Interviewer: The target, a sensor of an ECF-type sigma factor from the FCB group, has this sequence: MKMNRFILIIAILNISYTLGQEGKMSFERLKAIKMTFITEKIGLNENEEAFFWRIYNDYEKKIYERSSQKIRSIRKKYFKEIDNISSLEAYKAINQMNNLEHLALELKEKRDLKLLDSLSPNKVLKVQHAEYRFKREMIFKIIKKTNQEAQKQ

The starting minibinder is: DLDDIRDSAYDVEELADFLLRSLGDDDDREELKEALRDAKRLARRYNKVASDDDDDDDDDIEEAFEAAEEAAEELLDLMQDLAHALAERSR

The predicted pose of the binder on its target:
Amino acid sequence: MKMNRFILIIAILNISYTLGQEGKMSFERLKAIKMTFITEKIGLNENEEAFFWRIYNDYEKKIYERSSQKIRSIRKKYFKEIDNISSLEAYKAINQMNNLEHLALELKEKRDLKLLDSLSPNKVLKVQHAEYRFKREMIFKIIKKTNQEAQKQ
Amino acid sequence: DLDDIRDSAYDVEELADFLLRSLGDDDDREELKEALRDAKRLARRYNKVASDDDDDDDDDIEEAFEAAEEAAEELLDLMQDLAHALAERSR
Repeated sequence: MKMNRFILIIAILNISYTLGQEGKMSFERLKAIKMTFITEKIGLNENEEAFFWRIYNDYEKKIYERSSQKIRSIRKKYFKEIDNISSLEAYKAINQMNNLEHLALELKEKRDLKLLDSLSPNKVLKVQHAEYRFKREMIFKIIKKTNQEAQKQ
Repeated sequence: DLDDIRDSAYDVEELADFLLRSLGDDDDREELKEALRDAKRLARRYNKVASDDDDDDDDDIEEAFEAAEEAAEELLDLMQDLAHALAERSR
């Protein structure tokens, strides 16, 4: 048993290290899937590609930092106590989250305006179309996998 | 290639499982578990409604799909946020 505990401790340390690398790989994998999907839909040359991804990634980061991360923090603060929140605090939370959603939309609009500086409106519309199709393809993948699991039962 | 991308995106649940194992915050893990559970539950409901031969009401099928779509979109948005958080901790 003493040797088994030592081996177990070593195994736990290796799993923790692997999970840290898998978390980073999961982010890079999801990002790469999205980037490849969008690139195939738009039809960008080499000069347009560098310009597009610099702006697109910059605004994805801004939307995360300034909007979606903050909305999640507000949900964590108030949804645990949803039955106990005062009317004044509820009103403030509603306004805060609505304002953050408006900010995300404004940031997306600014992104598209910057893209229009060098890309045709048709290509910028293809960016929006590619984003729409990416979400729908991911949704269909979830639905398809869930149906396959139900058939195995 | 688009088919290759579709096959890679087929691993959405595996990506969620990797995030679950990597997250240190219990609240984040529970939020991700609930979003995944909701997306799968509503996808099952859509599949059942869409497969019923006696259902003449396309509005019921559309409602079930829209509910599944909303839950899956919320899951995807949450996964992107949590992946961002993990990437920042790894720097």

What is the site like?

Designer: It is largely helical, mixing hydrophobic residues such as the target's Phe27, Met138 and Ile143 with charged ones such as Arg72 and Lys135. All structures and shifts in binding here come from computation, not measurement. Each variant alters the binder and is compared with the reference, the best design so far.

Interviewer: What does H84W do? His84 lies against the target's Phe27 and Tyr64.

Designer: Predicted affinity is higher, making this the reference. Tryptophan keeps both partners and adds Glu60 and Lys61, so its broader ring probably covers more of the target.

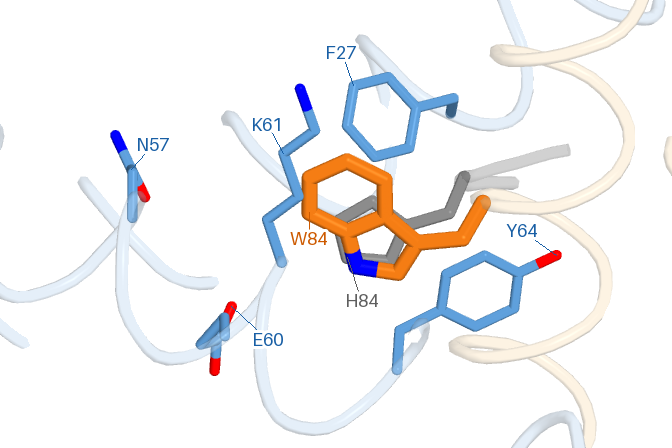
H84W near Phe27, Glu60, Lys61 and Tyr64, with the old side chain gray, the new one orange and target residues blue. In every panel, a dashed line is a polar contact in that particular model; the description keeps to bonds found in a majority of the models.

Interviewer: And S22D with D81L? Ser22 hydrogen-bonds to the target's backbone at Glu22 and Gly23; Asp81 touches Tyr64 and Arg72 and hydrogen-bonds to Ser68.

Designer: Computed binding holds level, so neither stays. Asp22 gains a hydrogen bond to the target's Ser26 but approaches the like-charged Glu22. Leu81 keeps the packing without the hydrogen bond.

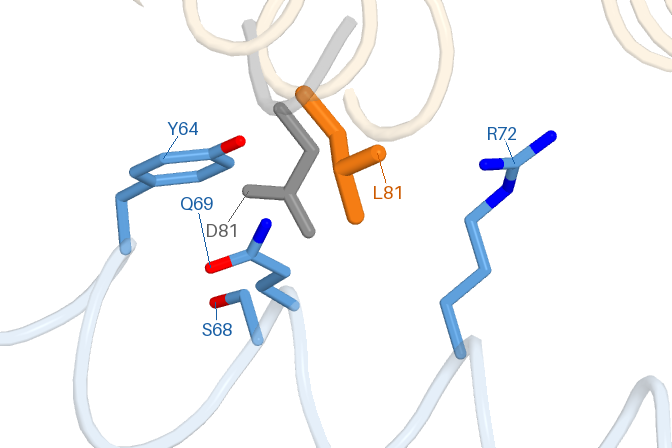
D81L beside the target's Tyr64, Ser68 and Arg72.

Interviewer: What about E13F and F18M? Glu13 pairs with the target's Lys145 but sits near Glu149; Phe18 rests on Tyr17, Glu22, Met25 and Ser26.

Designer: The modelled interaction gets stronger, and both carry forward. Phe13 packs against Ile142, Lys145 and Glu149, while Met18 keeps all but Tyr17. Trading charge repulsion for hydrophobic contact may help, though neither change is isolated.

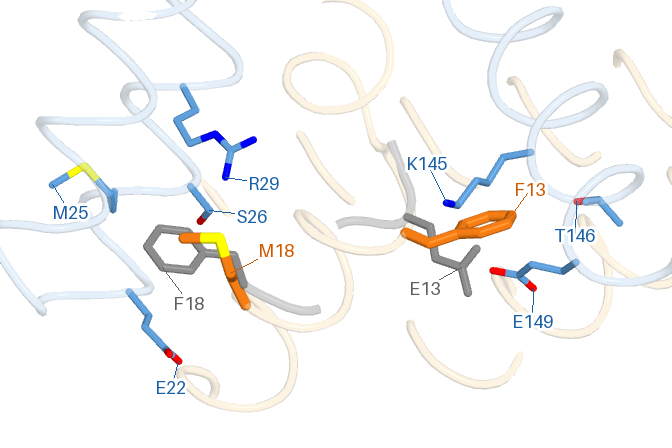
F18M and E13F with the target's Met25, Ser26, Lys145 and Glu149.

Interviewer: D7E and D25E? Asp7 forms salt bridges with the target's Lys141 and Lys144, Asp25 with Lys76.

Designer: Predicted affinity is similar, and the reference stands. Glu7 only grazes Lys141 and Glu25 has no lasting partner, suggesting these loop bridges contribute little.

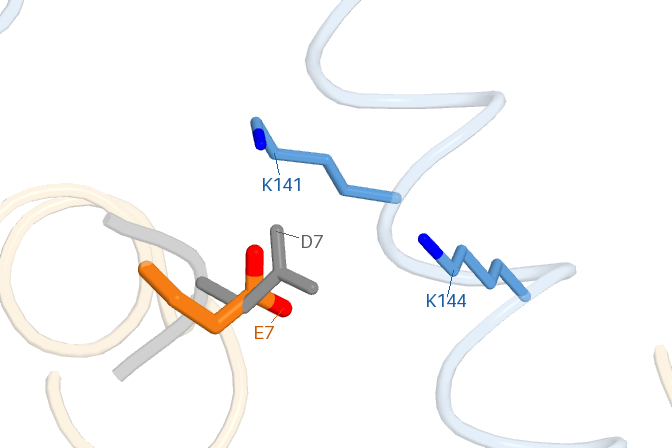
D7E near the target's Lys141 and Lys144.

Interviewer: How about L2W and I5L? Leu2 touches the target's Phe6, while Ile5 has no consistent contact.

Designer: They leave computed binding about where it was and are dropped. Trp2 brushes the target's Glu40 and Leu5 stays free, so this loop seems loosely engaged.

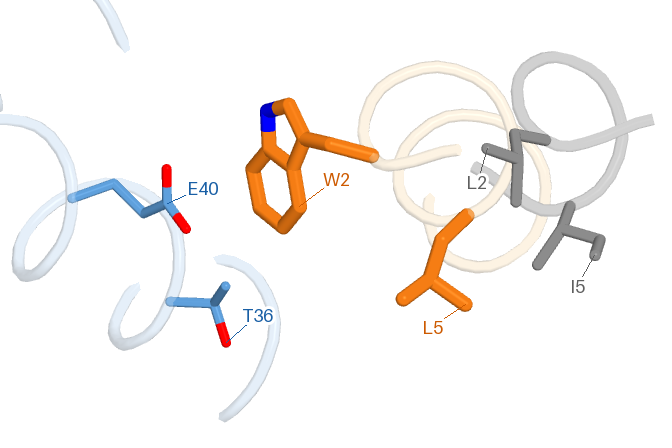
L2W and I5L near the target's Thr36 and Glu40, with the old binder overlaid on the new pose.

Interviewer: Take D3V, L76F and M79V. Only Leu76 has steady partners, the target's Met138 and Ile142.

Designer: The trio is predicted to boost binding and joins the reference. Phe76 reaches Leu30, Phe134 and Met138, while neither valine engages the target. A ring spanning that hydrophobic patch is a plausible reason, but the valines could act indirectly.

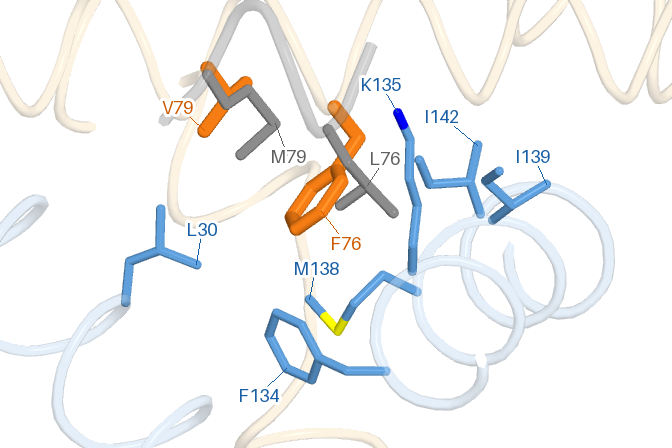
L76F and M79V with the target's Leu30, Phe134, Met138 and Ile142.

Interviewer: And A68V, D77A and Q80Y? The old residues meet the target's Ile143, Lys135 and Leu30, respectively.

Designer: Computed binding goes down sharply, so they are discarded. Val68 still touches Ile143, Ala77 loses a salt bridge, and Tyr80 adds Phe27 and a hydrogen bond to Glu60. The extra bulk may disturb the fit, since the binder's Ala72 and Glu73 also lose contacts.

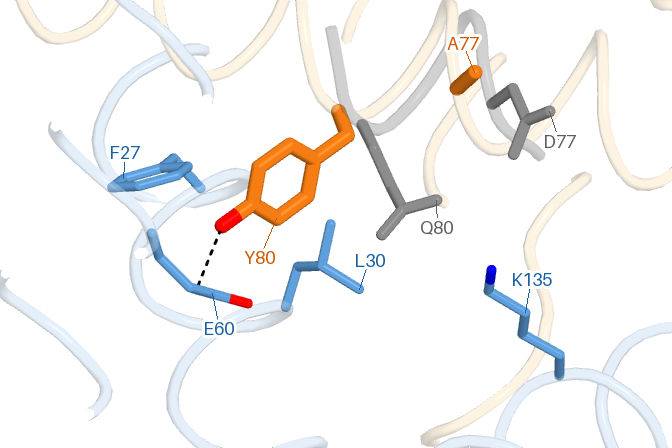
Q80Y and D77A with the target's Phe27, Leu30, Glu60 and Lys135.

Interviewer: What of A43S with D77L? Ala43 sits against the target's Ile143 and Thr146, and Asp77 pairs with Lys135.

Designer: The modelled interaction is little altered, and neither is kept. Ser43 retains both neighbors while Leu77 gives up the bridge, so losing that bridge probably doesn't explain the previous drop.

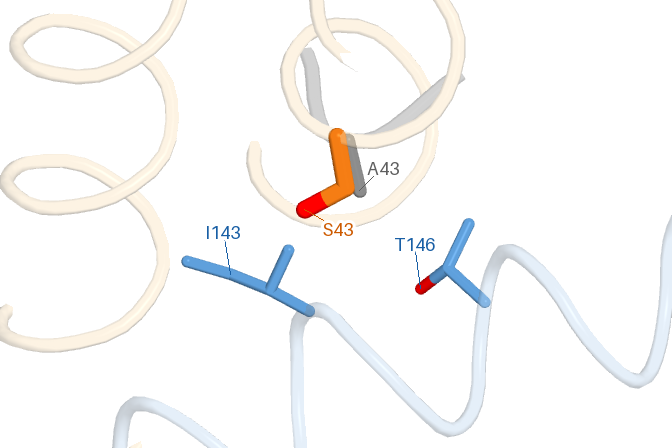
A43S beside the target's Ile143 and Thr146.

Interviewer: M18N and L75M? Met18 covers the target's Met25 and Ser26, and Leu75 touches Ile142.

Designer: Predicted affinity is far lower; the reference remains. Met75 keeps Ile142, but Asn18 touches only Glu22. A short polar side chain may fail to cover Met25 as phenylalanine and methionine do, although either change could be responsible.

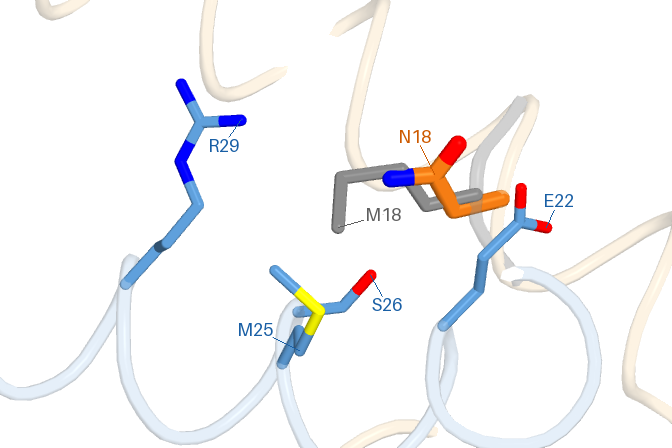
M18N near the target's Glu22, Met25 and Ser26.

Interviewer: Consider L15Y, L19A and R44M. Leu15 lies on the target's Ser26, Arg29 and Leu30, Leu19 on Ser26, and Arg44 skims Thr146.

Designer: Together they are predicted to diminish binding greatly and are set aside. Tyr15 keeps only Arg29, Ala19 just grazes Gly23, and Met44 meets Thr146 and Ala150. The binder's first helix probably sits less snugly, as its Arg21 also loses a bridge to the target's Glu22.

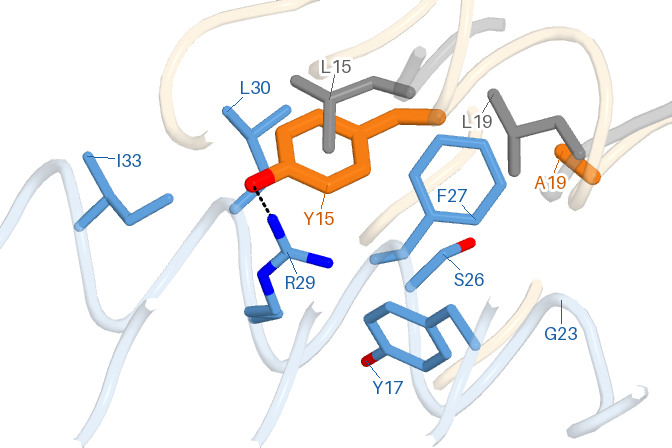
L15Y and L19A with the target's Gly23, Ser26, Arg29 and Leu30.

Interviewer: What happens with Y10G and L19I? Tyr10 contacts the target's Ile33, Met138 and Lys141, and Leu19 contacts Ser26.

Designer: Computed binding goes up, giving a new reference. Gly10 makes a backbone hydrogen bond to Lys141, and Ile19 only lightly touches Ser26. With packing reduced, the contacts don't readily explain the gain.

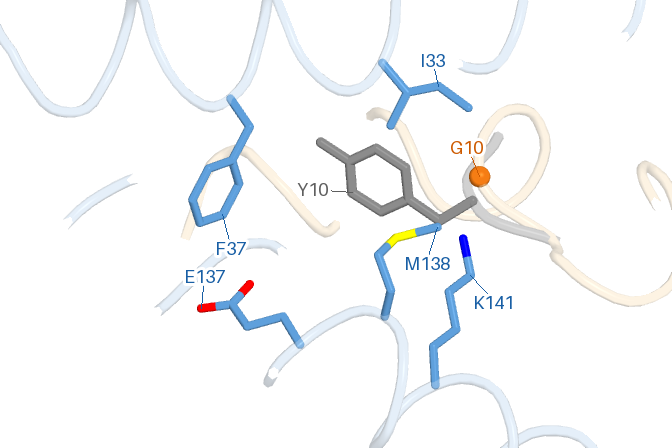
Y10G near the target's Ile33, Met138 and Lys141.

Interviewer: And S90A? Ser90 rests on the target's Lys24.

Designer: Predicted affinity hardly moves, so serine stays. Alanine makes the same contact, suggesting the hydroxyl is dispensable. The binder's Gly10 also loses its hydrogen bond, which therefore seems minor.

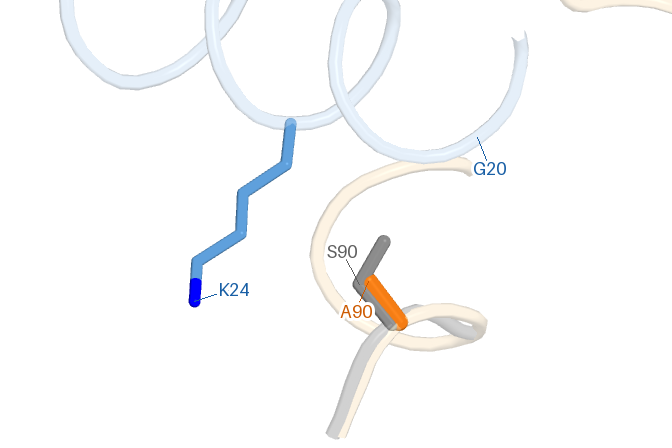
S90A beside the target's Gly20 and Lys24.

Interviewer: How does E31K fare with A43S? Glu31 pairs with the target's Arg72, and Ala43 touches Ile143 and Thr146.

Designer: There is no clear shift in computed binding, and both are left behind. Lys31 loses the bridge and Ser43 again keeps its contacts. Perhaps the binder's Asp28, which also pairs with Arg72, suffices.

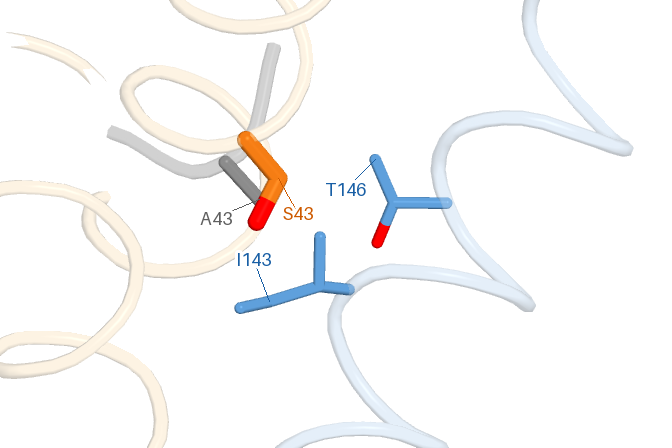
A43S against the target's Ile143 and Thr146.

Interviewer: F65Q and A72F? Phe65 meets the target's Phe140, and Ala72 sits against Ile139 and Ile142.

Designer: The modelled interaction gets much weaker, so neither is adopted. Gln65 loses contact, while Phe72 touches both isoleucines plus Ile143. Lost aromatic packing, a large ring wedged into an alanine's space, or both could be the cause.

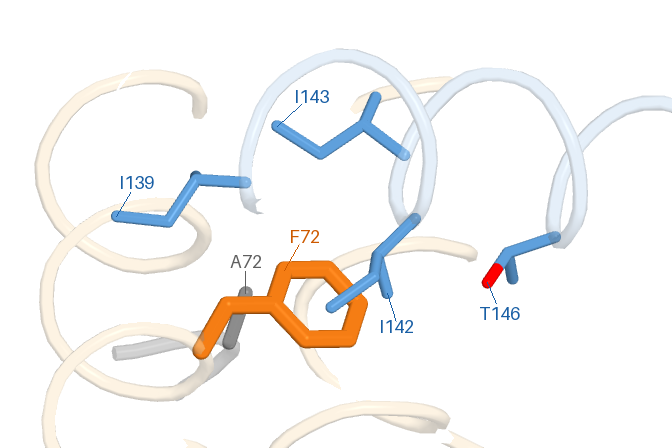
A72F among the target's Ile139, Ile142 and Ile143.

Interviewer: What about L2M and N47R? Leu2 now touches the target's Glu40, and Asn47 hydrogen-bonds to Asn147.

Designer: Predicted affinity is much the same, leaving the reference in place. Met2 loses its contact, and Arg47 swaps the hydrogen bond for packing on Asn147 and Ala150, possibly an even trade.

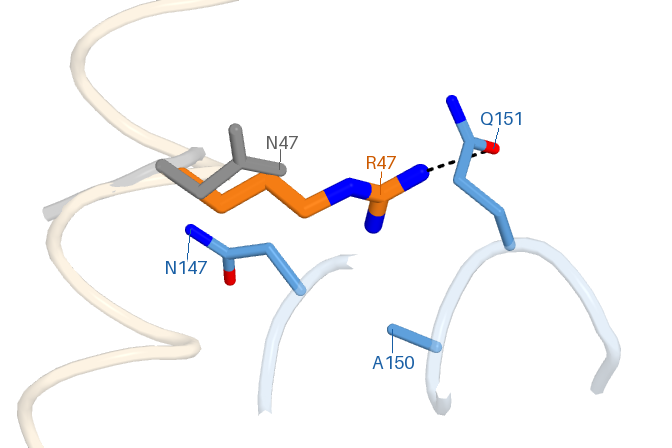
N47R near the target's Asn147 and Ala150.

Interviewer: And N47Y, D81E and A87N? Asn47 bonds to the target's Asn147, Asp81 now only skims Tyr64, Ser68 and Arg72, and Ala87 touches Phe27.

Designer: These are predicted to boost binding and enter the reference. Tyr47 packs on Ile143 and Asn147 and hydrogen-bonds to Ile143's backbone. Glu81 settles against its three neighbors, hydrogen-bonding to Ser68 and Gln69's backbone, while Asn87 keeps Phe27. Longer reach at 47 and 81 may help, but the credit can't be divided.

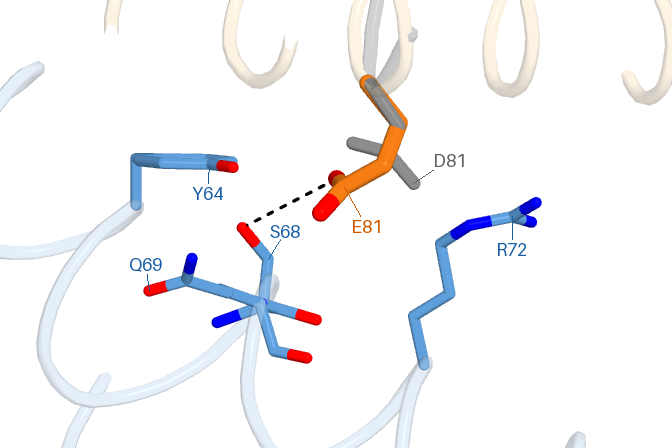
D81E with the target's Tyr64, Ser68, Gln69 and Arg72.

Interviewer: What does A9G do? Ala9 has no persistent partner.

Designer: Computed binding stays roughly even, so alanine remains. Glycine scarcely touches the target's Arg29 and Ile33, probably too little to matter.

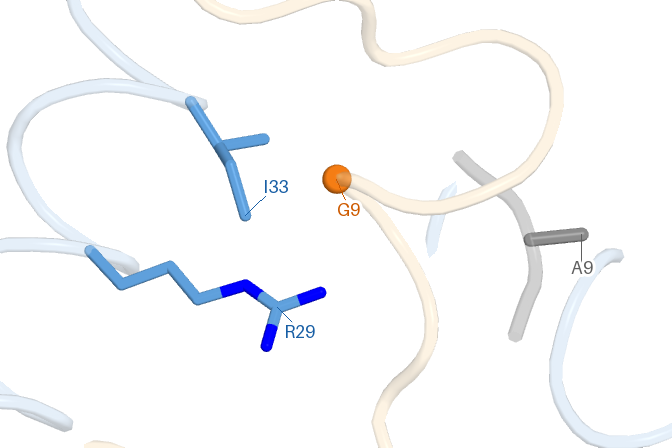
A9G near the target's Arg29 and Ile33, with the old binder overlaid on the new pose.

Interviewer: Which design comes out best?

Designer: The reference completed by N47Y, D81E and A87N, which also carries H84W, E13F, F18M, D3V, L76F, M79V, Y10G and L19I. Its predicted affinity is far higher than the start's, with a confidently modelled interface. Its sequence is: DLVDIRDSAGDVFELADMILRSLGDDDDREELKEALRDAKRLARRYYKVASDDDDDDDDDIEEAFEAAEEAAEELFDLVQELAWALNERSR

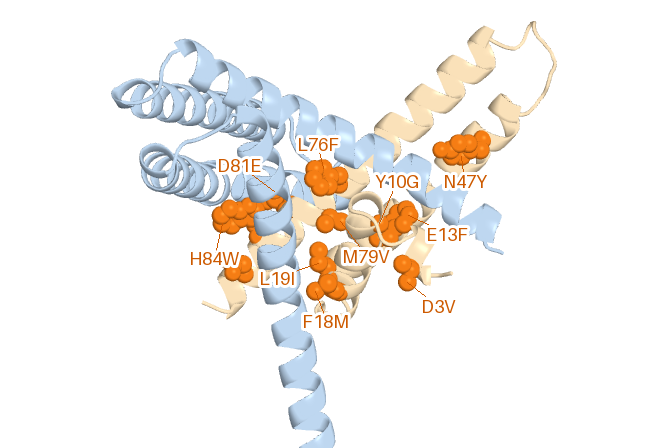
The final complex, with the target pale blue, the binder pale orange and side chains that differ from the start as orange spheres.

Interviewer: So what does this target want?

Designer: The predictions favor aromatic rings where there is room: the binder's Trp84 over the target's Phe27 and Tyr64, Phe76 on Leu30, Phe134 and Met138, Phe13 on Ile142, and Tyr47 on Ile143. They also favor hydrophobic residues at binder positions 15, 18 and 65, small ones at 68 and 72, and a long hydrogen-bonding one at 81. Only Trp84 is isolated, so the rest is inferred from combinations.

The individual salt bridges removed seem dispensable. What the predictions discourage is extra bulk at binder positions 15, 68, 72 and 80, and stripping hydrophobic cover from 18, 19 or 65.